Reading an antibody interface against a YlbG family protein, one pair of edits at a time

The target is a YlbG family protein from the Terrabacteria group, and the binder is an antibody Fv. The site poses a mixed chemical problem. Nonpolar side chains (I9, L66, L69, L72) lie among charged ones (K6, E43, K47, E63) and the polar N67. A binder has to cover the greasy patches while giving each nearby charge a suitable partner. How can one surface do both?

Every structure and every outcome here is a model's computed opinion of the interface, not a laboratory measurement. Residues are numbered sequentially along each chain as shown.

Target sequence: MEIARKLLIVYYNNPNCLKKVASFGNLIYHSTKLRYAYIYVDEKNHKQIMESIKKINGVIKVEVSLNDLSDLRFNI

Starting design, heavy chain then light chain: VH: QVQLLESGAELARPGASVKLSCKASGYTFTIYNMQWVRQRPGQGLEWIGAINPKKGRTRYSQKFKGKATLTADTSSSTASMQLSSLASEDSAVYYCARLTVRTNYWGQGTSVTVSS VL: DIQMTQSPSSLSASLGGKVTITCKANQDIRDDVAWYQHKPGKGPRLLIYYADSLLSGISSRFSGSGSGRDYSFSISNLEPEDAATYYCLQYYSLTLTFGGGTKLEIK

Folding the sequences together gives this model.
């Protein structure tokens, strides 16, 4: 798919939120030890999606990567 | 607290290579990309490229392809940039930076001087 | 790579005044613009993100606006510490681009 994507870095204190977080895009990784997740969201909607994710119970902080280099082969 | 400590100043001859390092502390090194930026004397900031330390993936400005090579060593939390085929226009201060949309952390800069 | 044309390259202004700096992209960058302040001997400092959002802790004398390809940055009620070089940065694409910079002198 040629639609541009943004990578969000989602920090959380309760892993129960991860299903709801994942509903906003493609959650590609999470660390239960360090309590963060990577989720790809559509570029066109990423600001609105970020604000929605911030409001989920258990989410502490959401950061937006400037350039996505996490994907192995399909994110270009 | 996040700190980026860059290696010391470099003096090189034309045609040589140098390797600059950036040691990260105060955060989990693999979570964020590392950006590299230079400033030539009297000139503006130029983005060189970025590396994802977890996967080793890189992206370069078109201008710096073939000039810069970015690597990362997760065991030492150190990002590195090799500059090859140095010329006088490569004399500059080189920064590493950890940037997101809302956060910015910069190294102190490494001076590279290329002279014959 | 996306091109960012920043103007003016330098300007001089009086204390208490207002200045405006512009950046034009060569394509729509959908408000993915940051504004940085850079003073000699210090690292760059983020002021504005998403074209018009003020970073927490940054004076409200700084502001940003624009959309599409055309973006502006302003400083009101100029103070001596505002003397610096200012840069736009686009982060719409995977390859980042700084504008050429604007050196602000306070007379």
């Amino acid at each position: 798919m040629e639609i541009a994507r943004k990578l969000l870095i989602v920090y959380y204190n309760n892993p129960n939120c991860l299903k709801k977080v994942a509903s906003f895009g493609n959650l590609i990784y999470h660390s239960t030890k360090l309590r963060y997740a990577y989720i790809y969201v559509d570029e066109k909607n990423h600001k609105q999606i970020m604000e929605s994710i911030k409001k989920i119970n258990g989410v502490i902080k959401v950061e937006v990567s400037l350039n996505d280099l996490s994907d192995l082969r399909f994110n270009i | 607290q996040v700190q980026l400590l860059e290696s010391g100043a470099e003096l090189a001859r034309p045609g040589a290579s140098v390797k600059l390092s950036c040691k990260a502390s105060g955060y989990t090194f693999t979570i964020y990309n590392m950006q590299w930026v230079r400033q030539r004397p009297g000139q503006g900031l130029e983005w060189i490229g970025a590396i994802n330390p977890k996967k080793g993936r890189t992206r370069y400005s078109q201008k710096f392809k073939g000039k810069a090579t970015l690597t990362a060593d997760t065991s030492s939390s150190t990002a590195s940039m090799q500059l090859s085929s140095l010329a006088s226009e490569d004399s500059a201060v080189y920064y590493c930076a950890r940037l997101t949309v809302r956060t910015n952390y910069w190294g102190q800069g490494t001076s590279v001087t290329v002279s014959s | 790579d996306i091109q960012m044309t920043q103007s003016p390259s330098s300007l001089s202004a009086s204390l208490g005044g207002k200045v405006t700096i512009t950046c034009k992209a060569n394509q729509d960058i959908r408000d993915d613009v940051a504004w940085y302040q850079h003073k000699p001997g210090k690292g760059p400092r983020l002021l504005i993100y998403y074209a018009d959002s003020l970073l927490s802790g940054i004076s409200s004398r700084f502001s940003g606006s624009g959309s599409g390809r055309d973006y502006s940055f302003s400083i009101s009620n100029l103070e001596p510490e505002d003397a610096a070089t200012y840069y736009c940065l686009q982060y719409y694409s995977l390859t980042l681009t700084f504008g050429g910079g604007t050196k602000l002198e306070i007379k």

Q: The starting design is the first best design so far. What happens with heavy-chain K54G in CDR-H2 and light-chain Y92L in CDR-L3?

A: This mutant is predicted to bind worse, so the start is kept. Heavy-chain K54 lies against the target's Y29, and glycine, with no side chain, loses that contact. Light-chain Y92 only grazes the target's K6 and E43, and L92 touches nothing steadily. Heavy-chain N52 and K55 also lose contacts with L69 and L72. Lost side-chain contact probably matters, but the two edits can't be separated.

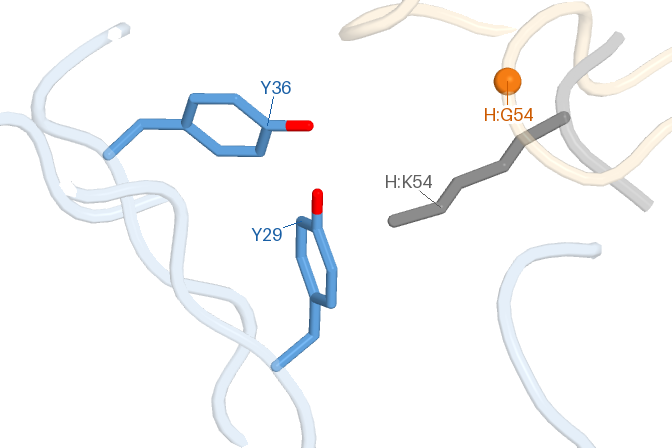
Heavy-chain K54G near the target's Y29 and Y36, with the old side chain gray, the new one orange and the target's residues blue. Here and below, any dashes link polar atoms that lie close in one sampled model; some don't hold up in repeat predictions, and the text doesn't count them.

Q: Again from the start, what do heavy-chain R102T in CDR-H3 and light-chain Y92F in CDR-L3 do?

A: Predicted affinity is much higher, and this mutant becomes the best design so far. Heavy-chain R102 sits close to the binder's own K54, positive beside positive, and makes no target contact of note. Threonine removes that clash of charge, which may be part of the gain. The neighboring heavy-chain T103 now hydrogen-bonds to the target's E63, though K55 loses its packing on L72. F92 still only grazes K6 and E43. Credit can't be divided between the edits.

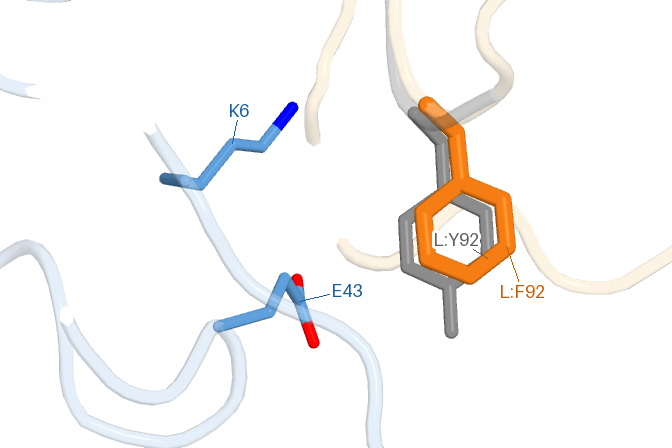
Light-chain Y92F near the target's K6 and E43.

Q: On this new best design so far, what follows from N52T and R59P, both in heavy-chain CDR-H2?

A: The pair is computed to be unfavorable and is set aside. N52 packs on the target's L69 and hydrogen-bonds to its backbone; T52 merely grazes it. R59 also packs on L69, and P59 makes no steady contact. Hydrogen bonds from heavy-chain T100 and T103 to E63 vanish too. The smaller side chains probably reach too little of the target.

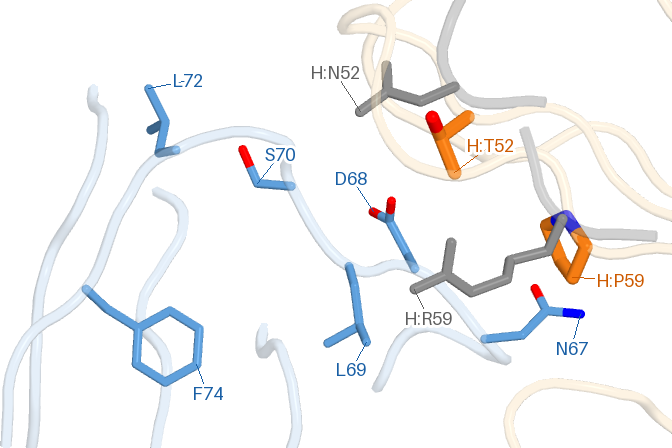
Heavy-chain N52T and R59P near the target's N67, D68, L69, S70, L72 and F74.

Q: What if heavy-chain N52 becomes aspartate (N52D) while light-chain Y50 in CDR-L2 becomes arginine (Y50R)?

A: This mutant is predicted to bind much more weakly, and the best design so far stands. The model can't place it with confidence, so there are no new contacts to read. Y50 had packed on the target's H46 and K47 and hydrogen-bonded to H46. An arginine there brings positive charge toward K47, a likely source of repulsion, but N52D may share the blame.

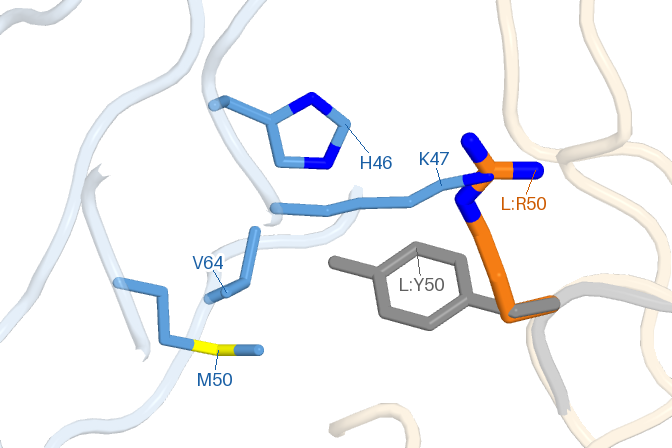
Light-chain Y50R laid onto the earlier design's pose, near the target's H46, K47, M50 and V64.

Q: In heavy-chain CDR-H1, what do T30A and Y32W do to the best design so far?

A: Predicted affinity is much lower, and neither edit is carried forward. Y32 packs on the target's I9 and E63 and hydrogen-bonds to Y11 and E63, whereas T30 only brushes Y38. Tryptophan keeps an aromatic ring but is bulkier and lacks the hydroxyl, so it may suit this spot poorly. The modelled pose is too uncertain to show what replaces the old contacts.

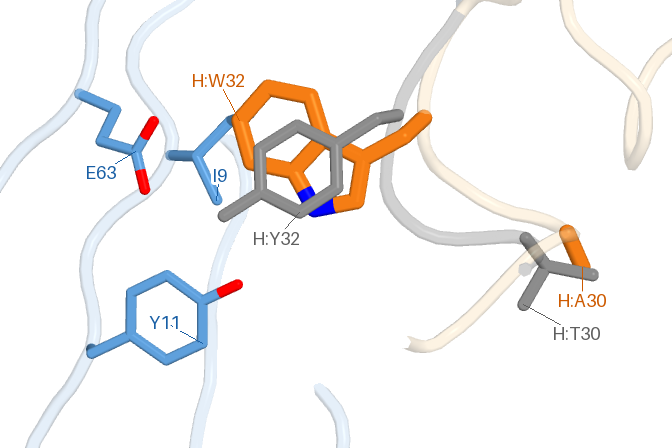
Heavy-chain Y32W and T30A laid onto the earlier design's pose, near the target's I9, Y11 and E63.

Q: What becomes of the best design so far with F92L and L96W, both in light-chain CDR-L3?

A: It is predicted to bind far worse, so both edits are dropped. L96 packs on the target's L66, while F92 grazes K6 and E43. Tryptophan is nonpolar enough for L66 but much larger than leucine, and may not fit. With no trustworthy pose for the mutant, that remains a guess, and F92L could contribute.

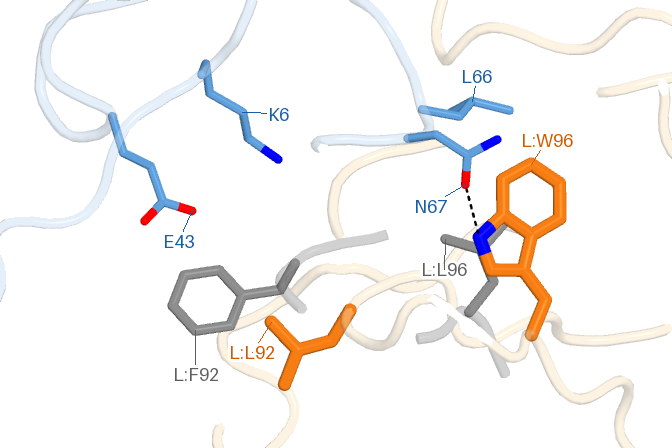
Light-chain L96W and F92L near the target's K6, E43, L66 and N67.

Q: What do heavy-chain T100Q in CDR-H3 and light-chain D31E in CDR-L1 do, each adding length?

A: The combination is computed to be strongly unfavorable, leaving the best design so far in place. T100 packs on the target's E63 and hydrogen-bonds to it; D31 just grazes K47. Glutamine stays polar and glutamate keeps its negative charge, so extra size is a plausible problem. The model offers no reliable pose to test this.

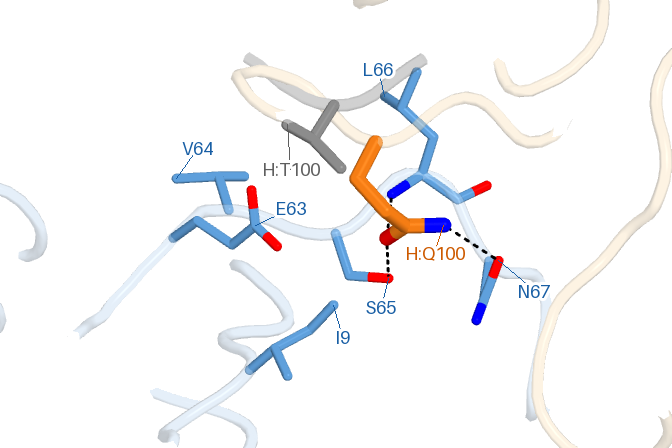
Heavy-chain T100Q near the target's I9, E63, V64, S65, L66 and N67.

Q: Y32F in heavy-chain CDR-H1 removes only a hydroxyl. What happens when it joins R57L in CDR-H2?

A: This mutant is predicted to bind more weakly, and the best design so far is unchanged. F32 still packs on the target's I9 and E63, and now on Y11, but the hydrogen bonds to Y11 and E63 are gone. R57L shifts its packing from L72 to L69 and D71. Losing the polar contacts of Y32 is a likely cost, though R57L is not excluded.

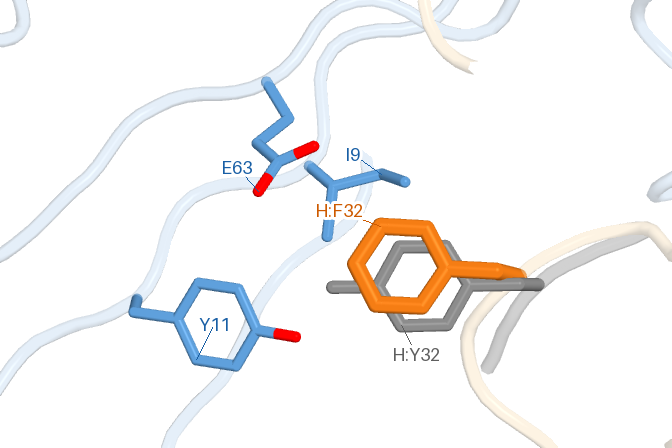
Heavy-chain Y32F near the target's I9, Y11 and E63.

Q: What if the heavy chain takes Y32R in CDR-H1 and T100V in CDR-H3?

A: Predicted affinity falls steeply, so the best design so far survives. Both original residues hydrogen-bond to the target's E63, and Y32 also packs on I9. Arginine could attract E63, but it lacks tyrosine's aromatic ring, and valine can't hydrogen-bond through its side chain. Those losses may explain the result; the mutant's own pose is too unsure to confirm it.

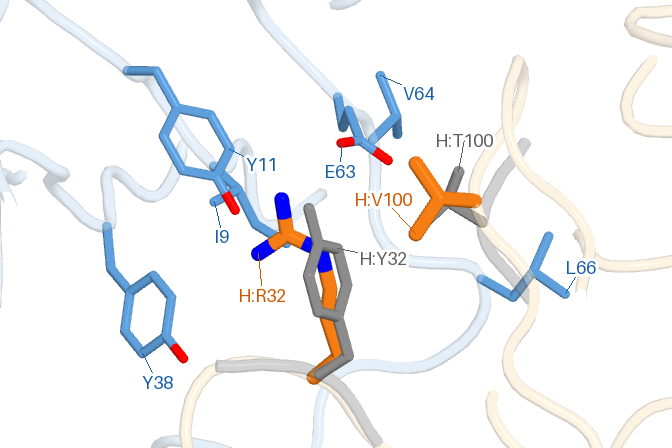
Heavy-chain Y32R and T100V laid onto the earlier design's pose, near the target's I9, Y11, Y38, E63, V64 and L66.

Q: What do two large aromatics do, heavy-chain T100F in CDR-H3 and light-chain L94W in CDR-L3?

A: Together they are predicted to bind much worse, and the best design so far remains. T100 had its polar contact with the target's E63. L94 packs on N67 and D68, with a backbone hydrogen bond to N67. Both replacements are much bulkier, which probably disturbs a close fit, but no dependable pose shows how.

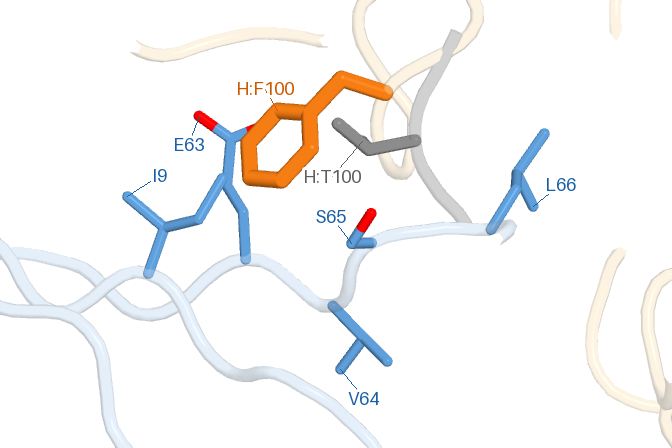
Heavy-chain T100F laid onto the earlier design's pose, near the target's I9, E63, V64, S65 and L66.

Q: What follows from heavy-chain T103V in CDR-H3 with light-chain S93E in CDR-L3?

A: The mutant is computed to be unfavorable and goes no further. V103 packs on the target's E63 but loses threonine's hydrogen bond to it. E93, like S93, barely meets L66. Elsewhere, light-chain S53 gains a hydrogen bond to K47 and F92 packs on E43. The lost polar contact may outweigh these gains, though S93E could matter too.

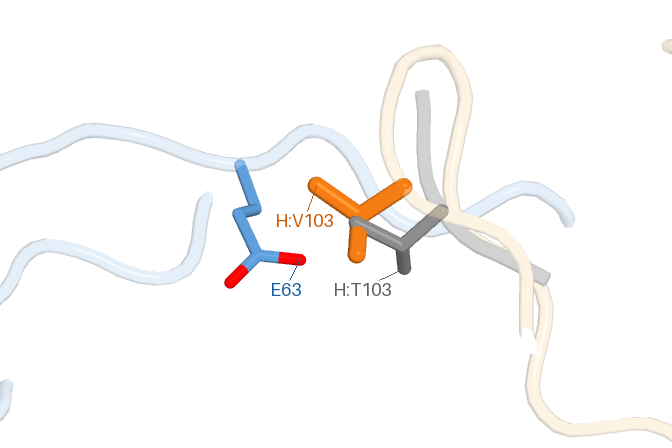
Heavy-chain T103V near the target's E63.

Q: How does the best design so far respond to heavy-chain R59Y in CDR-H2 and light-chain L96F in CDR-L3?

A: It is predicted to bind much more weakly, so the edits are discarded. R59 packs on the target's L69, and L96 on L66. Phenylalanine is nonpolar like leucine but larger, so crowding at L66 is possible, as it was with L96W. R59Y also removes a positive charge, and the model settles on no clear pose.

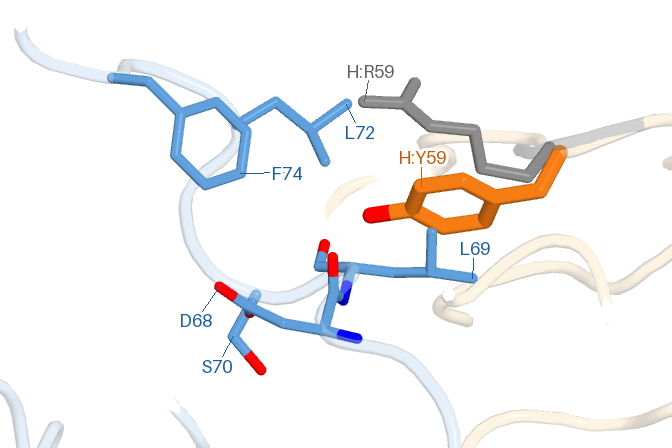
Heavy-chain R59Y laid onto the earlier design's pose, near the target's D68, L69, S70, L72 and F74.

Q: What if heavy-chain Y32 becomes a plain aliphatic (Y32L), together with R57Y in CDR-H2?

A: The pair is predicted to bind worse, and the best design so far holds. L32 still packs on the target's I9 but loses every contact with Y11 and E63. Y57 packs on L69 and S70 instead of L72. Heavy-chain R98 gains a salt bridge with E63 and light-chain S53 a hydrogen bond to K47, while K54 and T100 lose contacts. Leucine probably supplies only the greasy half of tyrosine's role.

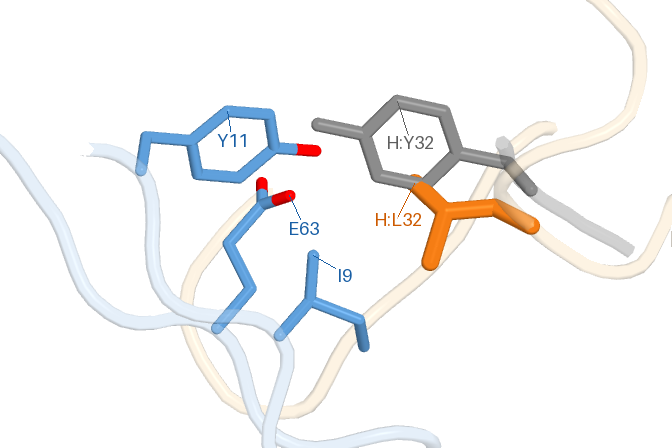
Heavy-chain Y32L near the target's I9, Y11 and E63.

Q: What do heavy-chain Q35F in CDR-H1 and light-chain D32N in CDR-L1 do?

A: Predicted affinity is lower, and neither edit is kept. F35 packs on the target's L66 and N67 but gives up Q35's hydrogen bond to N67. N32 hydrogen-bonds to K6 and E43, yet the salt bridge with K6 is lost. Light-chain Y50 and heavy-chain T100 also lose hydrogen bonds, while S53 gains one to K47. Swapping a charged pairing for neutral contacts is a likely cost.

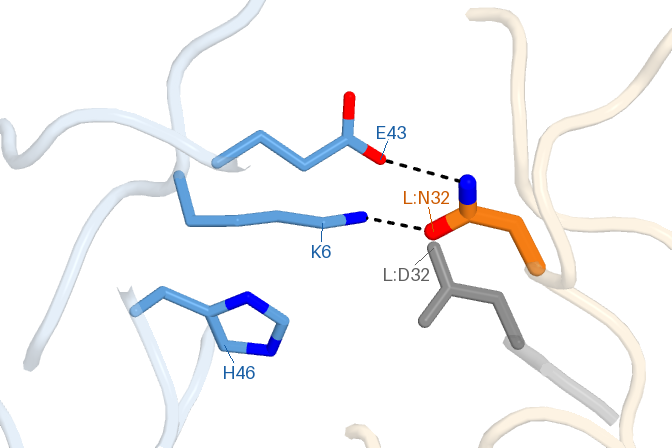
Light-chain D32N near the target's K6, E43 and H46.

Q: T103V returns in heavy-chain CDR-H3, now with light-chain Y91K in CDR-L3. What happens?

A: This time the mutant is predicted to bind better, and it becomes the best design so far. V103 again trades a hydrogen bond to the target's E63 for packing. K91 keeps both of Y91's contacts, packing on L66 and a backbone hydrogen bond to K6. Heavy-chain K55 regains L72 and R59 gains a hydrogen bond to the backbone of N67, while K54 and L99 lose packing. The contacts don't clearly explain the gain; T103V evidently depends on its company.

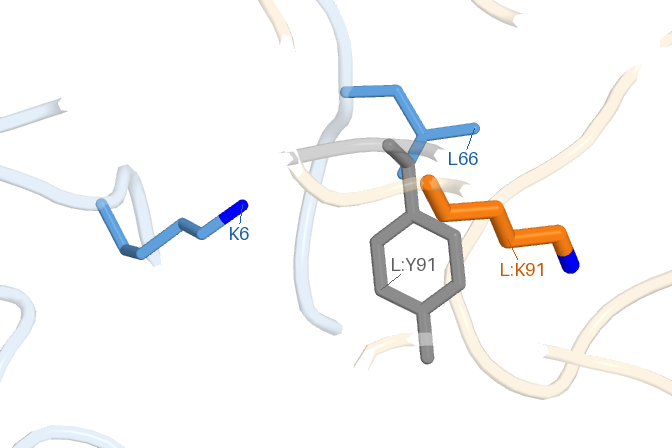
Light-chain Y91K near the target's K6 and L66.

Q: Building on that, what do K55V and T58K do in heavy-chain CDR-H2?

A: They are computed to be favorable together, giving a new best design so far. V55 packs on the target's L72 and N75, where K55 had packed on L72 alone. K58, like T58, scarcely meets L69. R57 gains packing on L69, though N33 and K54 lose hydrogen bonds. Nonpolar valine probably suits L72 better than charged lysine, but a share for T58K can't be ruled out.

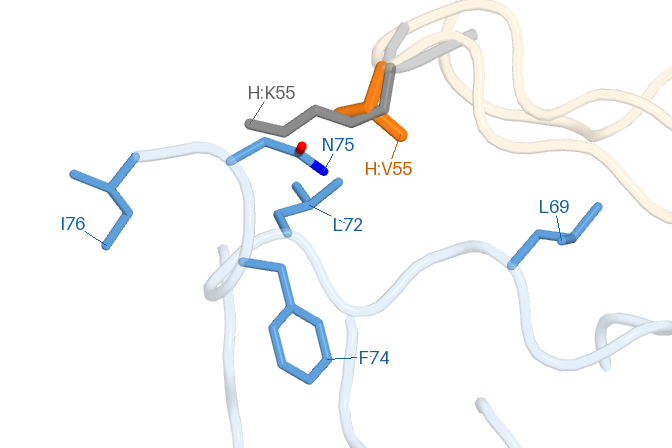
Heavy-chain K55V near the target's L69, L72, F74, N75 and I76.

Q: Finally, what do Y32R and N33D in heavy-chain CDR-H1 do to this design?

A: The mutant is predicted to bind far more weakly and is not adopted. Y32 holds its contacts with the target's I9, Y11 and E63; N33 packs on L69 and hydrogen-bonds to the backbone of L66. Two new charges in place of neutral side chains probably disrupt this region. The pose is too doubtful to say which does more.

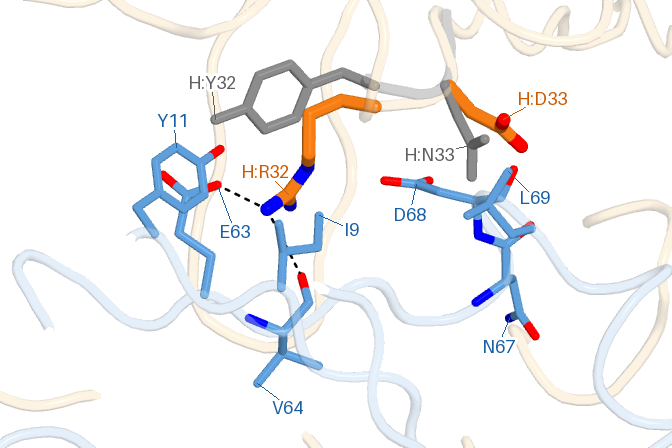
Heavy-chain Y32R and N33D near the target's I9, Y11, E63, V64, N67, D68 and L69.

The overall best is therefore the design carrying heavy-chain K55V, T58K, R102T and T103V with light-chain Y91K and Y92F. It is predicted to bind much better than the start.

Final design, heavy chain then light chain: VH: QVQLLESGAELARPGASVKLSCKASGYTFTIYNMQWVRQRPGQGLEWIGAINPKVGRKRYSQKFKGKATLTADTSSSTASMQLSSLASEDSAVYYCARLTVTVNYWGQGTSVTVSS VL: DIQMTQSPSSLSASLGGKVTITCKANQDIRDDVAWYQHKPGKGPRLLIYYADSLLSGISSRFSGSGSGRDYSFSISNLEPEDAATYYCLQKFSLTLTFGGGTKLEIK

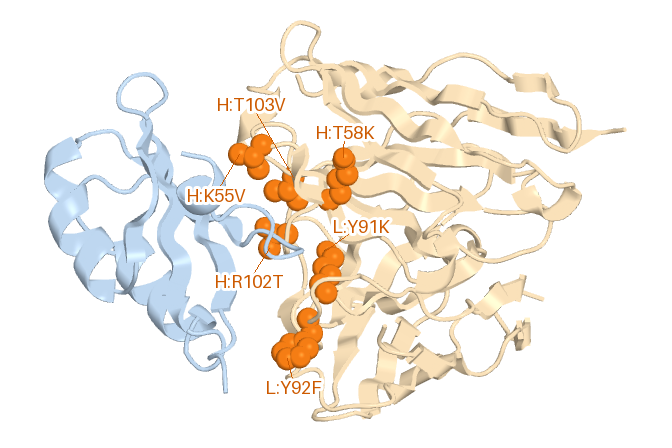
The whole final complex, with the target pale blue, the binder pale orange, and the side chains that differ from the start shown as orange spheres.

What does this target want from a binder? The predictions favor tyrosine at heavy-chain 32, which joins an aromatic ring to polar contacts with I9, Y11 and E63; phenylalanine, leucine, tryptophan and arginine all fare worse, always alongside another edit. They favor neutral, polar asparagine at heavy-chain 33 and 52, near L66 and L69, and small threonine at 100, near E63. Arginine at 59 looks worth keeping beside L69. At 55, near L72, nonpolar valine is promising.

On the light chain, the predictions favor leucine at 96 against L66, where larger aromatics do badly, and aspartate at 32 to pair with K6. Tyrosine at 50 suits H46 and K47 better than arginine appears to. What should be avoided? Probably bulk in tight spots, positive charge facing K47, and like charges crowded within the binder, as at heavy-chain 102 and 54. Since the edits came in pairs, these remain leanings, and T103V, unfavorable with one partner and favorable with another, shows why.